# Shaping a nanobody against a glutaredoxin domain

The surface in front of us is made of helices, the loops beside them and a little strand, and it mixes hydrophobic side chains with charged ones. It belongs to a glutaredoxin domain-containing protein from unclassified Candidatus Saccharibacteria, and our binder is a 126-residue nanobody. Every structure and outcome we discuss is a computational prediction, and none comes from an assay.

Here is the target: MAKDITIYTTNTCAYCVMVKKWLTAKGKPYQEVNLDETPERAEEAYKISGQLAVPVTVVTKDDDQKEVIIGYNLAKLAPAVS

And here is the starting nanobody: QVQLVESGGGLVQAGGSLRLSCAVSGRTASYPVDGWFRQAPGKEREFVATIHVYDGKTLYADSVKGRFTISRDTAKNMVFLQMNSLKIEDTALYYCAVMKFGEGPTDDDPDDYDYWGQGTQVTVSS

A model of the two together, with the target as the first chain:
């Protein structure tokens, strides 16, 4: 069961909009880190994902394990947030 | 607004060396990739080298490996290209560029780079 959801985004990211809409439609609250608004957090997005693409969705489970989903990937997002 | 200004180009004999500089201003942390590209007359812009700000990872075109070195001075917001053992075929207009986080960025694709300098000419003579 997802305990916390964080999504890293930019202003020009269509897939980011799609992930946010999907999470909202599933009733899953999330915190957004927009890298254009808070660029000082860009390094954390890089370190947790190992790469430069957005969206990066980080799901922290009830056992504190984290799952990192890159891009608009519902095959990974759906089980991660359930 | 990100601005890039290249310098250090010029005329050099084959086998010689040249160091290009790129002054980057207005960069935020969301632009983690610096690149050098070049364009010879009648050819398309081609990838030369990239460096990643956060881990220092570099990538080079095969044609320049072992001869060119990309580096960065983070405190001065400067990017450099040290060019050694220059060949006539290295003659081109050299551009620096920067790339931000995006939906599948590719280091060697000029279409993924967001801001470009005006270029500095490198001419290698025999």
């Amino acid at each position: 069961m997802a305990k916390d959801i964080t999504i890293y985004t930019t202003n020009t990211c269509a897939y980011c909009v799609m992930v946010k809409k999907w999470l909202t439609a599933k009733g899953k609250p999330y915190q957004e880190v927009n890298l254009d608004e808070t660029p000082e957090r860009a390094e954390e997005a890089y370190k947790i994902s190992g790469q430069l693409a957005v969206p990066v969705t980080v799901v922290t489970k009830d056992d504190d394990q984290k799952e990192v989903i890159i891009g608009y990937n519902l095959a990974k997002l759906a089980p991660a947030v359930s | 607004q990100v601005q890039l200004v290249e310098s250090g180009g010029g005329l050099v004999q084959a086998g010689g060396s040249l160091r290009l500089s790129c002054a980057v201003s207005g960069r935020t942390a969301s632009y983690p990739v610096d690149g050098w590209f070049r364009q010879a007359p009648g050819k398309e812009r081609e990838f030369v080298a990239t460096i990643h700000v956060y881990d220092g990872k570099t990538l080079y075109a095969d044609s320049v490996k072992g001869r060119f070195t990309i580096s960065r001075d983070t405190a001065k917001n400067m990017v450099f290209l040290q060019m050694n053992s220059l060949k006539i075929e290295d003659t081109a207009l050299y551009y620096c560029a920067v790339m931000k986080f995006g939906e599948g960025p590719t280091d060697d694709d000029p279409d993924d780079y967001d801001y470009w300098g005006q270029g500095t000419q490198v001419t290698v003579s025999s």

We number both chains sequentially, without an antibody numbering scheme. In each round, a script makes substitutions in the binder, and we compare the variant with the parent sequence, meaning the best design so far.

## Round 1

For the Pro32Val and Phe101Met variant, the predicted strength of binding grows sharply. The starting nanobody cannot be placed reliably on the target, but this one can. Val32, in CDR1, rests against the target's Leu52. Met101, in CDR3, nestles among the target's Leu35, Ala45, Tyr46, Leu52 and Val54. A flexible, nonpolar chain may suit that hydrophobic pocket better than a rigid ring, though we cannot divide the credit between the substitutions. Both go forward into the parent sequence.

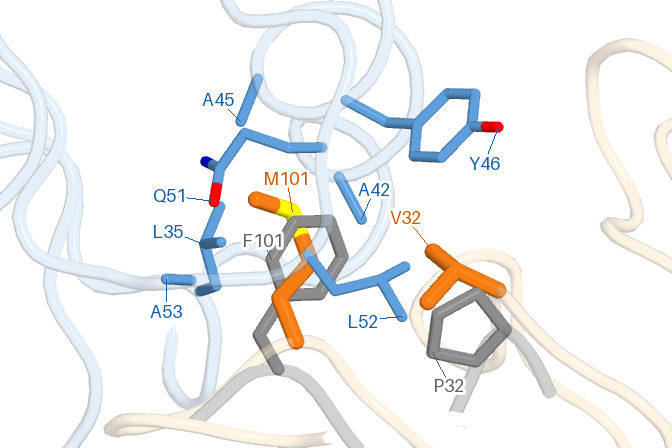
Phe101Met and Pro32Val near the target's Leu35, Ala45, Tyr46 and Leu52, with old side chains gray, new ones orange and target residues blue. Only one of the repeated predictions is pictured each time, with dashes for its possible hydrogen bonds; only those that persist from model to model count as bonds in the text.

## Round 2

With Ser30Leu and Val33Ala introduced in CDR1, the modelled affinity falls. Position 30 trades the target's Pro39 for Leu35, while Ala33 only grazes the target's Leu52, which valine met properly. Shortening that side chain plausibly costs hydrophobic contact. We keep the parent sequence.

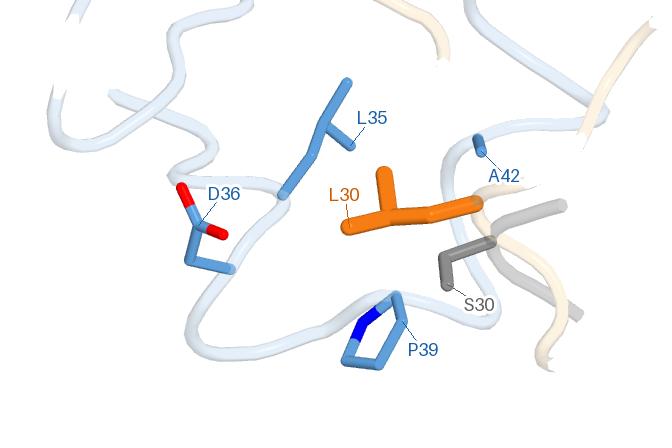
Ser30Leu beside the target's Leu35, Asp36, Pro39 and Ala42.

## Round 3

Ala29Gly and Tyr54Ile, when placed in the parent sequence, shift predicted binding very unfavorably. In the parent, Ala29 brushes the target's Pro39, Glu40 and Ala42, and Tyr54, in CDR2, lies against its helical Glu43 and Tyr46. The variant has no dependable placement. A looser CDR1 and the loss of a broad ring could both contribute, and we retain neither substitution.

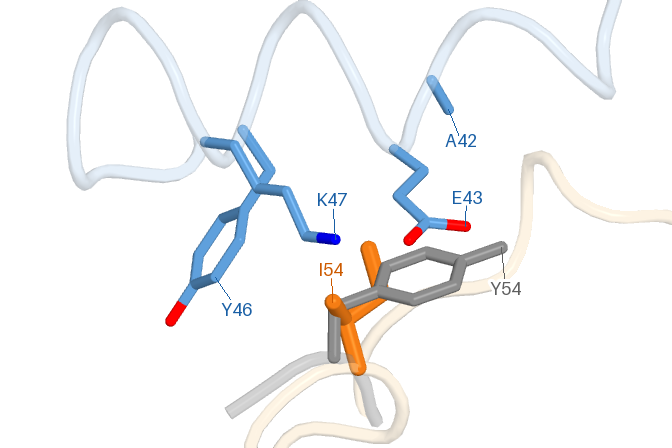
Tyr54Ile with the target's Ala42, Glu43, Tyr46 and Lys47.

## Round 4

The CDR1 pair Ala29Gly and Val33Ser greatly weakens predicted binding, and again the binder's position becomes uncertain. Glycine removes the methyl group near the target's Pro39 and Glu40. Serine puts a small polar group where valine touched the target's Leu52. As in round 2, shrinking position 33 accompanies a loss, which suggests that nonpolar bulk is useful there. The parent sequence stands.

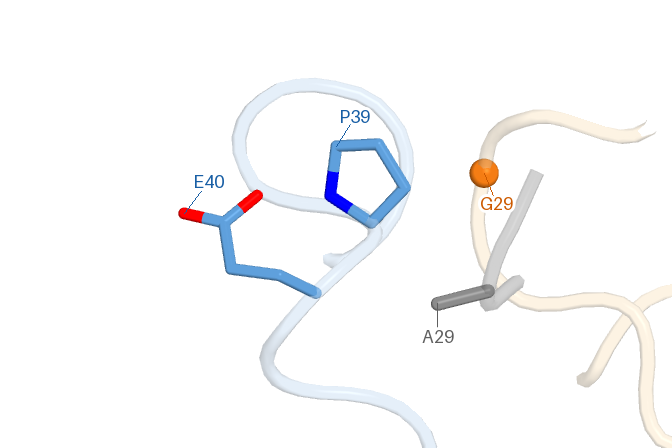
Ala29Gly near the target's Pro39 and Glu40, with the variant laid onto the earlier design's pose.

## Round 5

As a result of Ser30Ala and Glu103Met, predicted affinity increases. Ala30 keeps serine's contact with the target's Pro39. In CDR3, Glu103 lay along the target's Cys13, Ala14 and Tyr15, hydrogen bonding to the backbone of the latter two, whereas Met103 merely skims its Leu52.

The rest of the loop adjusts. The binder's Met99 and Asp107 gain contact with the target's Leu52 as Pro105 loses it, and Met101 and Gly102 let go of the target's Val54. These mixed changes do not readily explain the improvement. Both substitutions go forward.

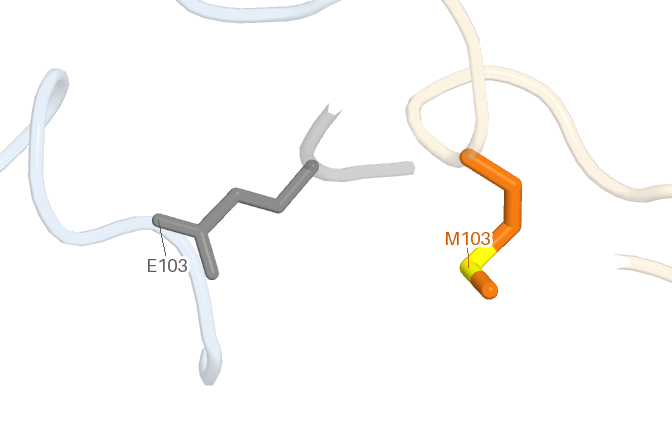
Glu103Met, with the old binder laid onto the new pose and no target residue close enough to be drawn.

## Round 6

In the Ala30Asn and Asp107Asn mutant, computed binding is greatly diminished. Asn30 still meets the target's Pro39, while position 107, in CDR3, slips to a faint touch on its Leu52. The contacts change too little to explain so large a drop. The parent sequence is unchanged.

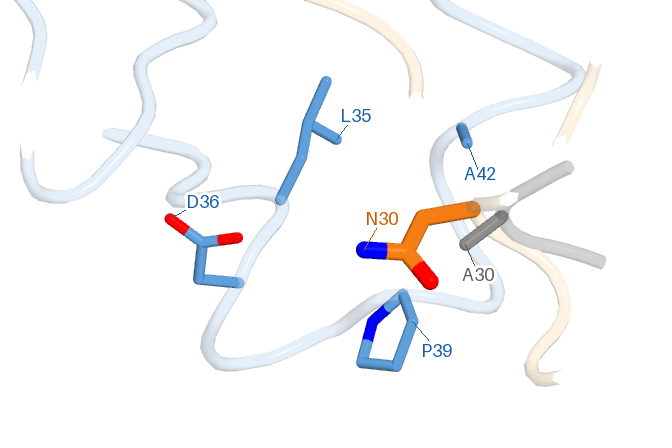
Ala30Asn beside the target's Leu35, Asp36, Pro39 and Ala42.

## Round 7

For the CDR2 variant His52Arg and Tyr54Ile, the predicted strength of binding shrinks. Like histidine, arginine hydrogen bonds to the target's Tyr46 and leans on its Tyr46 and Leu52. Ile54 keeps the target's Glu43 and Tyr46 and adds Lys47. So an extra neighbor need not help, and a flat ring may cover this helix better than a branched chain. We set both substitutions aside.

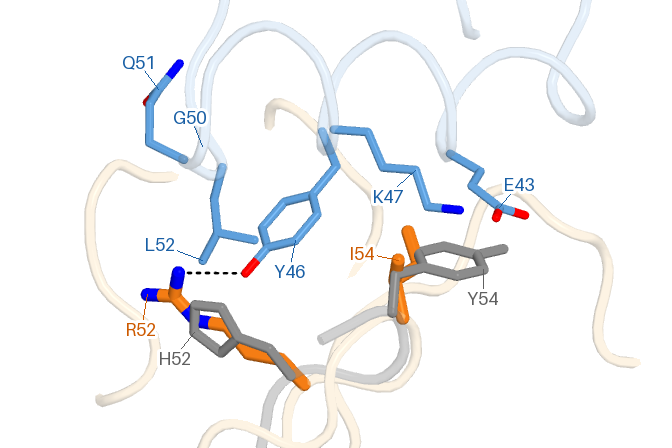
His52Arg and Tyr54Ile with the target's Glu43, Tyr46, Lys47 and Leu52.

## Round 8

With Ala30Phe and Lys100Thr introduced, the modelled affinity falls steeply, and no trustworthy complex emerges. Phenylalanine may be too bulky beside the target's Pro39, which fits the results with leucine and asparagine. Threonine also removes a positive charge from CDR3, where Lys100 just reached the target's Asp36. Either could matter, and we keep neither.

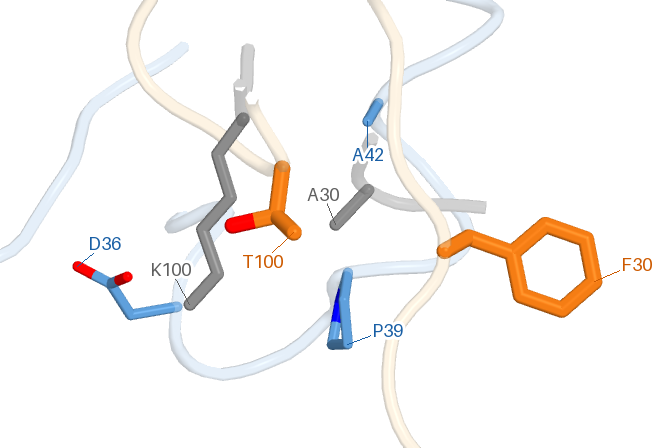
Ala30Phe and Lys100Thr near the target's Asp36, Pro39 and Ala42, with the variant laid onto the earlier design's pose.

## Round 9

Pro105Val and Asp107Glu, when placed in CDR3 of the parent sequence, shift predicted binding favorably. Pro105 only brushed the target's Leu52 and Ala53, but Val105 settles against Leu52, while position 107 draws back from it. The binder's Met101 regains the target's Val54, Gly102 restores a backbone hydrogen bond to that same residue, and Met103 reaches the target's Cys13. Releasing proline's constraint may let the loop seat more fully, although glutamate could also play a part. Both substitutions go forward.

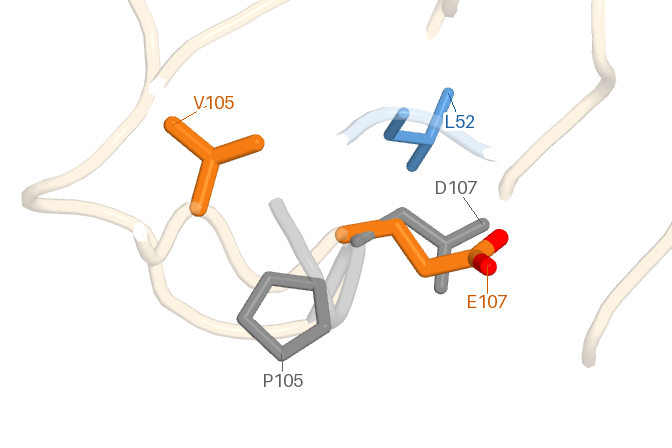
Pro105Val and Asp107Glu near the target's Leu52, with the old binder laid onto the new pose.

## Round 10

The aromatic CDR3 pair Met99Trp and Met101Tyr greatly weakens predicted binding. Trp99 keeps the target's Leu52. Tyr101 retains methionine's pocket contacts and adds hydrogen bonds to the target's Ser49, Gln51 and the backbone of Ala45. But look next door: the binder's Gly102 loses its backbone bond to the target's Val54, and Met103 leaves the target's Cys13 and Ala14. The rings may be accommodated at the expense of the rest of the loop. We stay with the parent sequence.

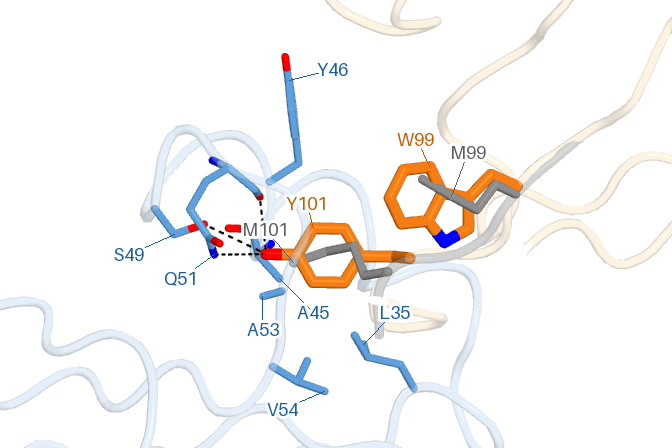
Met101Tyr and Met99Trp with the target's Leu35, Ala45, Tyr46, Ser49, Gln51 and Val54.

## Round 11

As a result of Asp55Pro and Gly102Phe, predicted affinity decreases sharply, and the docking becomes unreliable. In the parent, CDR2's Asp55 touches and hydrogen bonds to the target's Tyr46, and proline has no side-chain group to make that bond. Gly102 pairs its backbone with the target's Leu52 and Val54, a close approach that probably leaves little room for a ring. Neither substitution is kept.

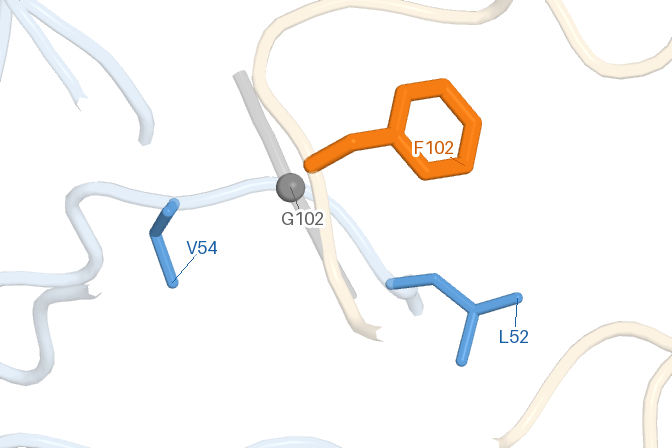
Gly102Phe beside the target's Leu52 and Val54.

## Round 12

In the Thr28Val and Gly102Phe mutant, computed binding is greatly diminished, again without a credible placement. Thr28, in CDR1, only grazed the target's Pro39, and valine is about the same size. Suspicion therefore falls on the phenylalanine, which may obstruct the backbone pairing with the target's Leu52 and Val54. The parent sequence stands.

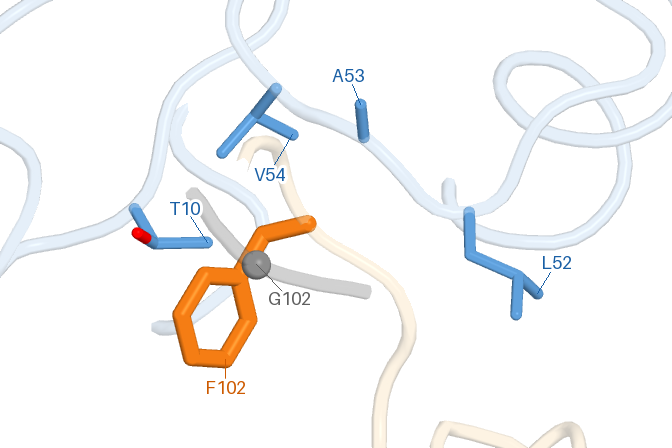
Gly102Phe near the target's Thr10, Leu52, Ala53 and Val54, with the variant laid onto the earlier design's pose.

## Round 13

For the His52Arg and Met103Glu variant, the predicted strength of binding persists at about the same level. Arg52 again reproduces histidine's contacts with the target's Tyr46 and Leu52. Glu103 covers the target's Cys13, Ala14 and Tyr15, as Met103 now does, and adds backbone hydrogen bonds to the latter two. Those bonds may just repay the cost of taking a charge out of water. This result also casts doubt on methionine as the source of round 5's gain, and points toward isoleucine for round 7's loss. We keep the parent sequence.

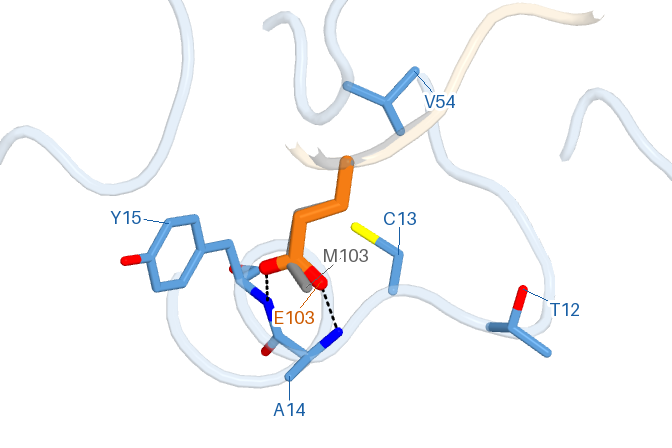
Met103Glu with the target's Cys13, Ala14, Tyr15 and Val54.

## Round 14

With Ala29Gly and Met103Tyr introduced, the modelled affinity falls. Ala29 rests on the target's Glu40 in the parent, whereas glycine only skims its Pro39 and Ala42. Tyr103 keeps the target's Cys13, Ala14 and Tyr15. The visible loss is thus at position 29, where glycine has accompanied a decline every time, though never alone. Neither substitution goes forward.

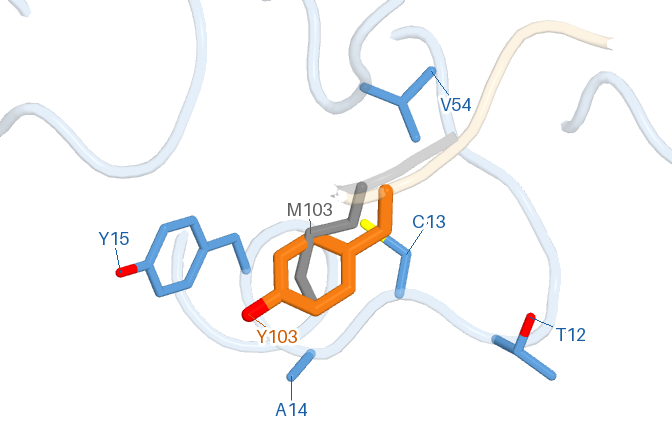
Met103Tyr with the target's Cys13, Ala14, Tyr15 and Val54.

## Round 15

Ala29Val and His52Gln, when placed in the parent sequence, shift predicted binding very unfavorably. Val29 gives up the target's Glu40 for a slight touch on Pro39. Gln52 keeps the target's Leu52 but loses Tyr46, hydrogen bond included, and a renewed contact between the binder's Val32 and the target's Leu52 does not compensate. Histidine and arginine both hold that tyrosine, so losing it is a plausible cause. The parent sequence remains.

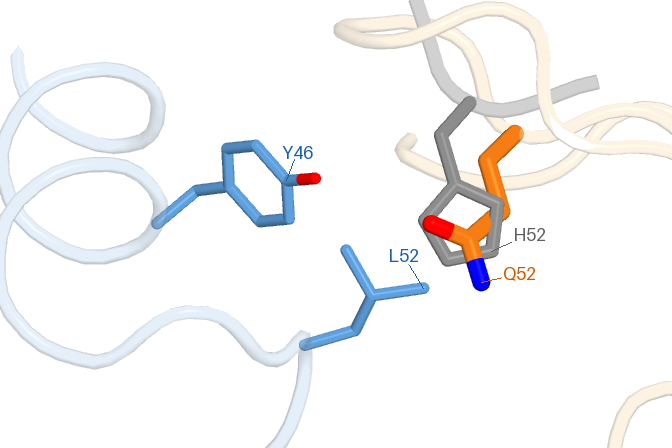
His52Gln beside the target's Tyr46 and Leu52.

## Round 16

The neighboring CDR3 substitutions Met101Leu and Gly102Leu greatly weaken predicted binding and leave the binder's position unresolved. Branched leucine may fit the pocket around the target's Leu35 and Tyr46 less well than methionine. At position 102, we again have a side chain where glycine paired closely with the target's Leu52 and Val54, so crowding is a reasonable guess. We retain neither.

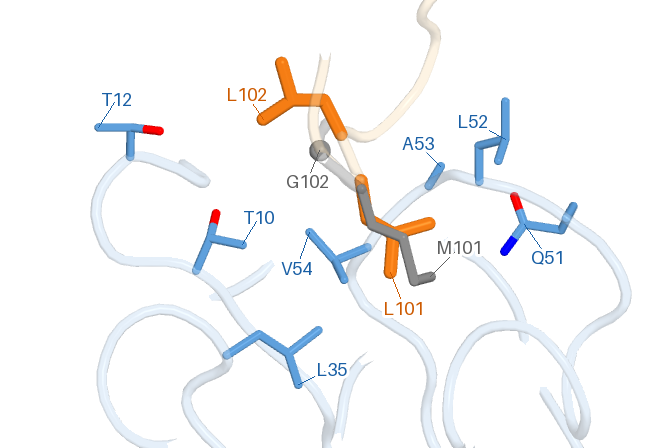
Met101Leu and Gly102Leu with the target's Leu35, Leu52, Ala53 and Val54.

## Round 17

As a result of Met99Ile and Glu107Thr, predicted affinity decreases sharply, and no reliable arrangement is found. In the parent, Met99 rests on the target's Leu52 and Glu107 just reaches it. Both replacements branch close to the backbone and might reshape CDR3, but the contacts cannot tell us. The parent sequence stays.

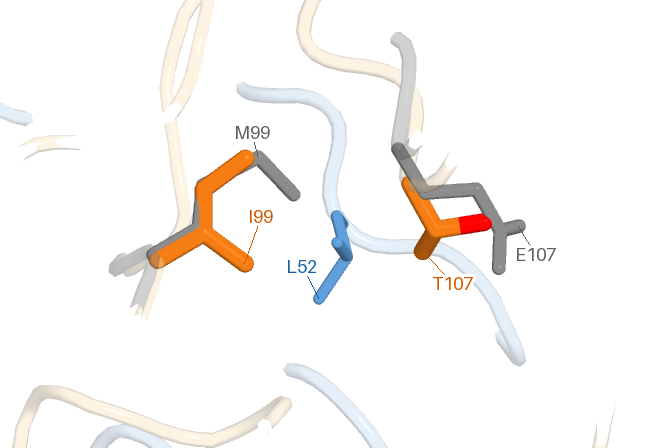
Met99Ile and Glu107Thr near the target's Leu52.

## What this target wants from a binder

The best design is the one from round 9, carrying Ser30Ala, Pro32Val, Phe101Met, Glu103Met, Pro105Val and Asp107Glu. Its modelled interface is confident, and it is predicted to bind far better than the start.

Here is its sequence: QVQLVESGGGLVQAGGSLRLSCAVSGRTAAYVVDGWFRQAPGKEREFVATIHVYDGKTLYADSVKGRFTISRDTAKNMVFLQMNSLKIEDTALYYCAVMKMGMGVTEDDPDDYDYWGQGTQVTVSS

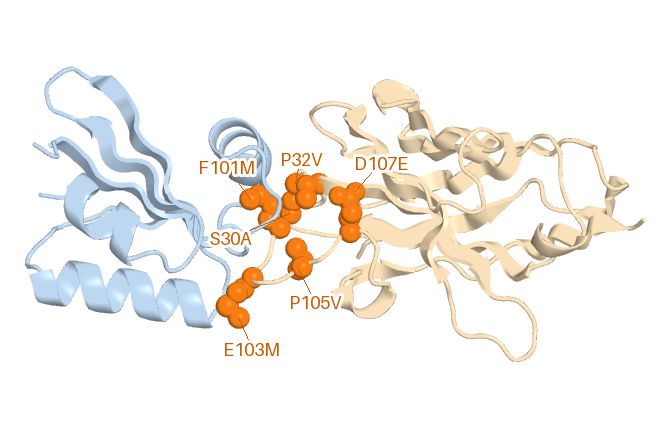
The whole final complex, with the target pale blue, the binder pale orange and side chains that differ from the start as orange spheres.

Because the substitutions came in pairs, our preferences for single positions remain inferences. At the center, the predictions favor flexible Met101 in the target's pocket of Leu35, Ala45, Tyr46, Leu52 and Val54, followed by Gly102, whose backbone pairs with the target's Leu52 and Val54. They also favor surrounding that leucine with the binder's nonpolar Val33, Met99 and Val105.

In CDR2, they favor holding the target's Tyr46 with hydrogen bonds from Asp55 and from histidine, or perhaps arginine, at 52, with aromatic Tyr54 alongside. At the edges, small alanines at 29 and 30 suit the target's Glu40 and Pro39, and the binder's Lys100 forms a salt bridge with the target's Asp36. Position 103 appears to accept methionine or glutamate.

The predictions argue against bulk at binder positions 30 and 102, glycine at 29, shrinking Val33 and losing the grip on the target's Tyr46. They also discourage large rings at 99 and 101, where new hydrogen bonds may come at the price of unseating CDR3.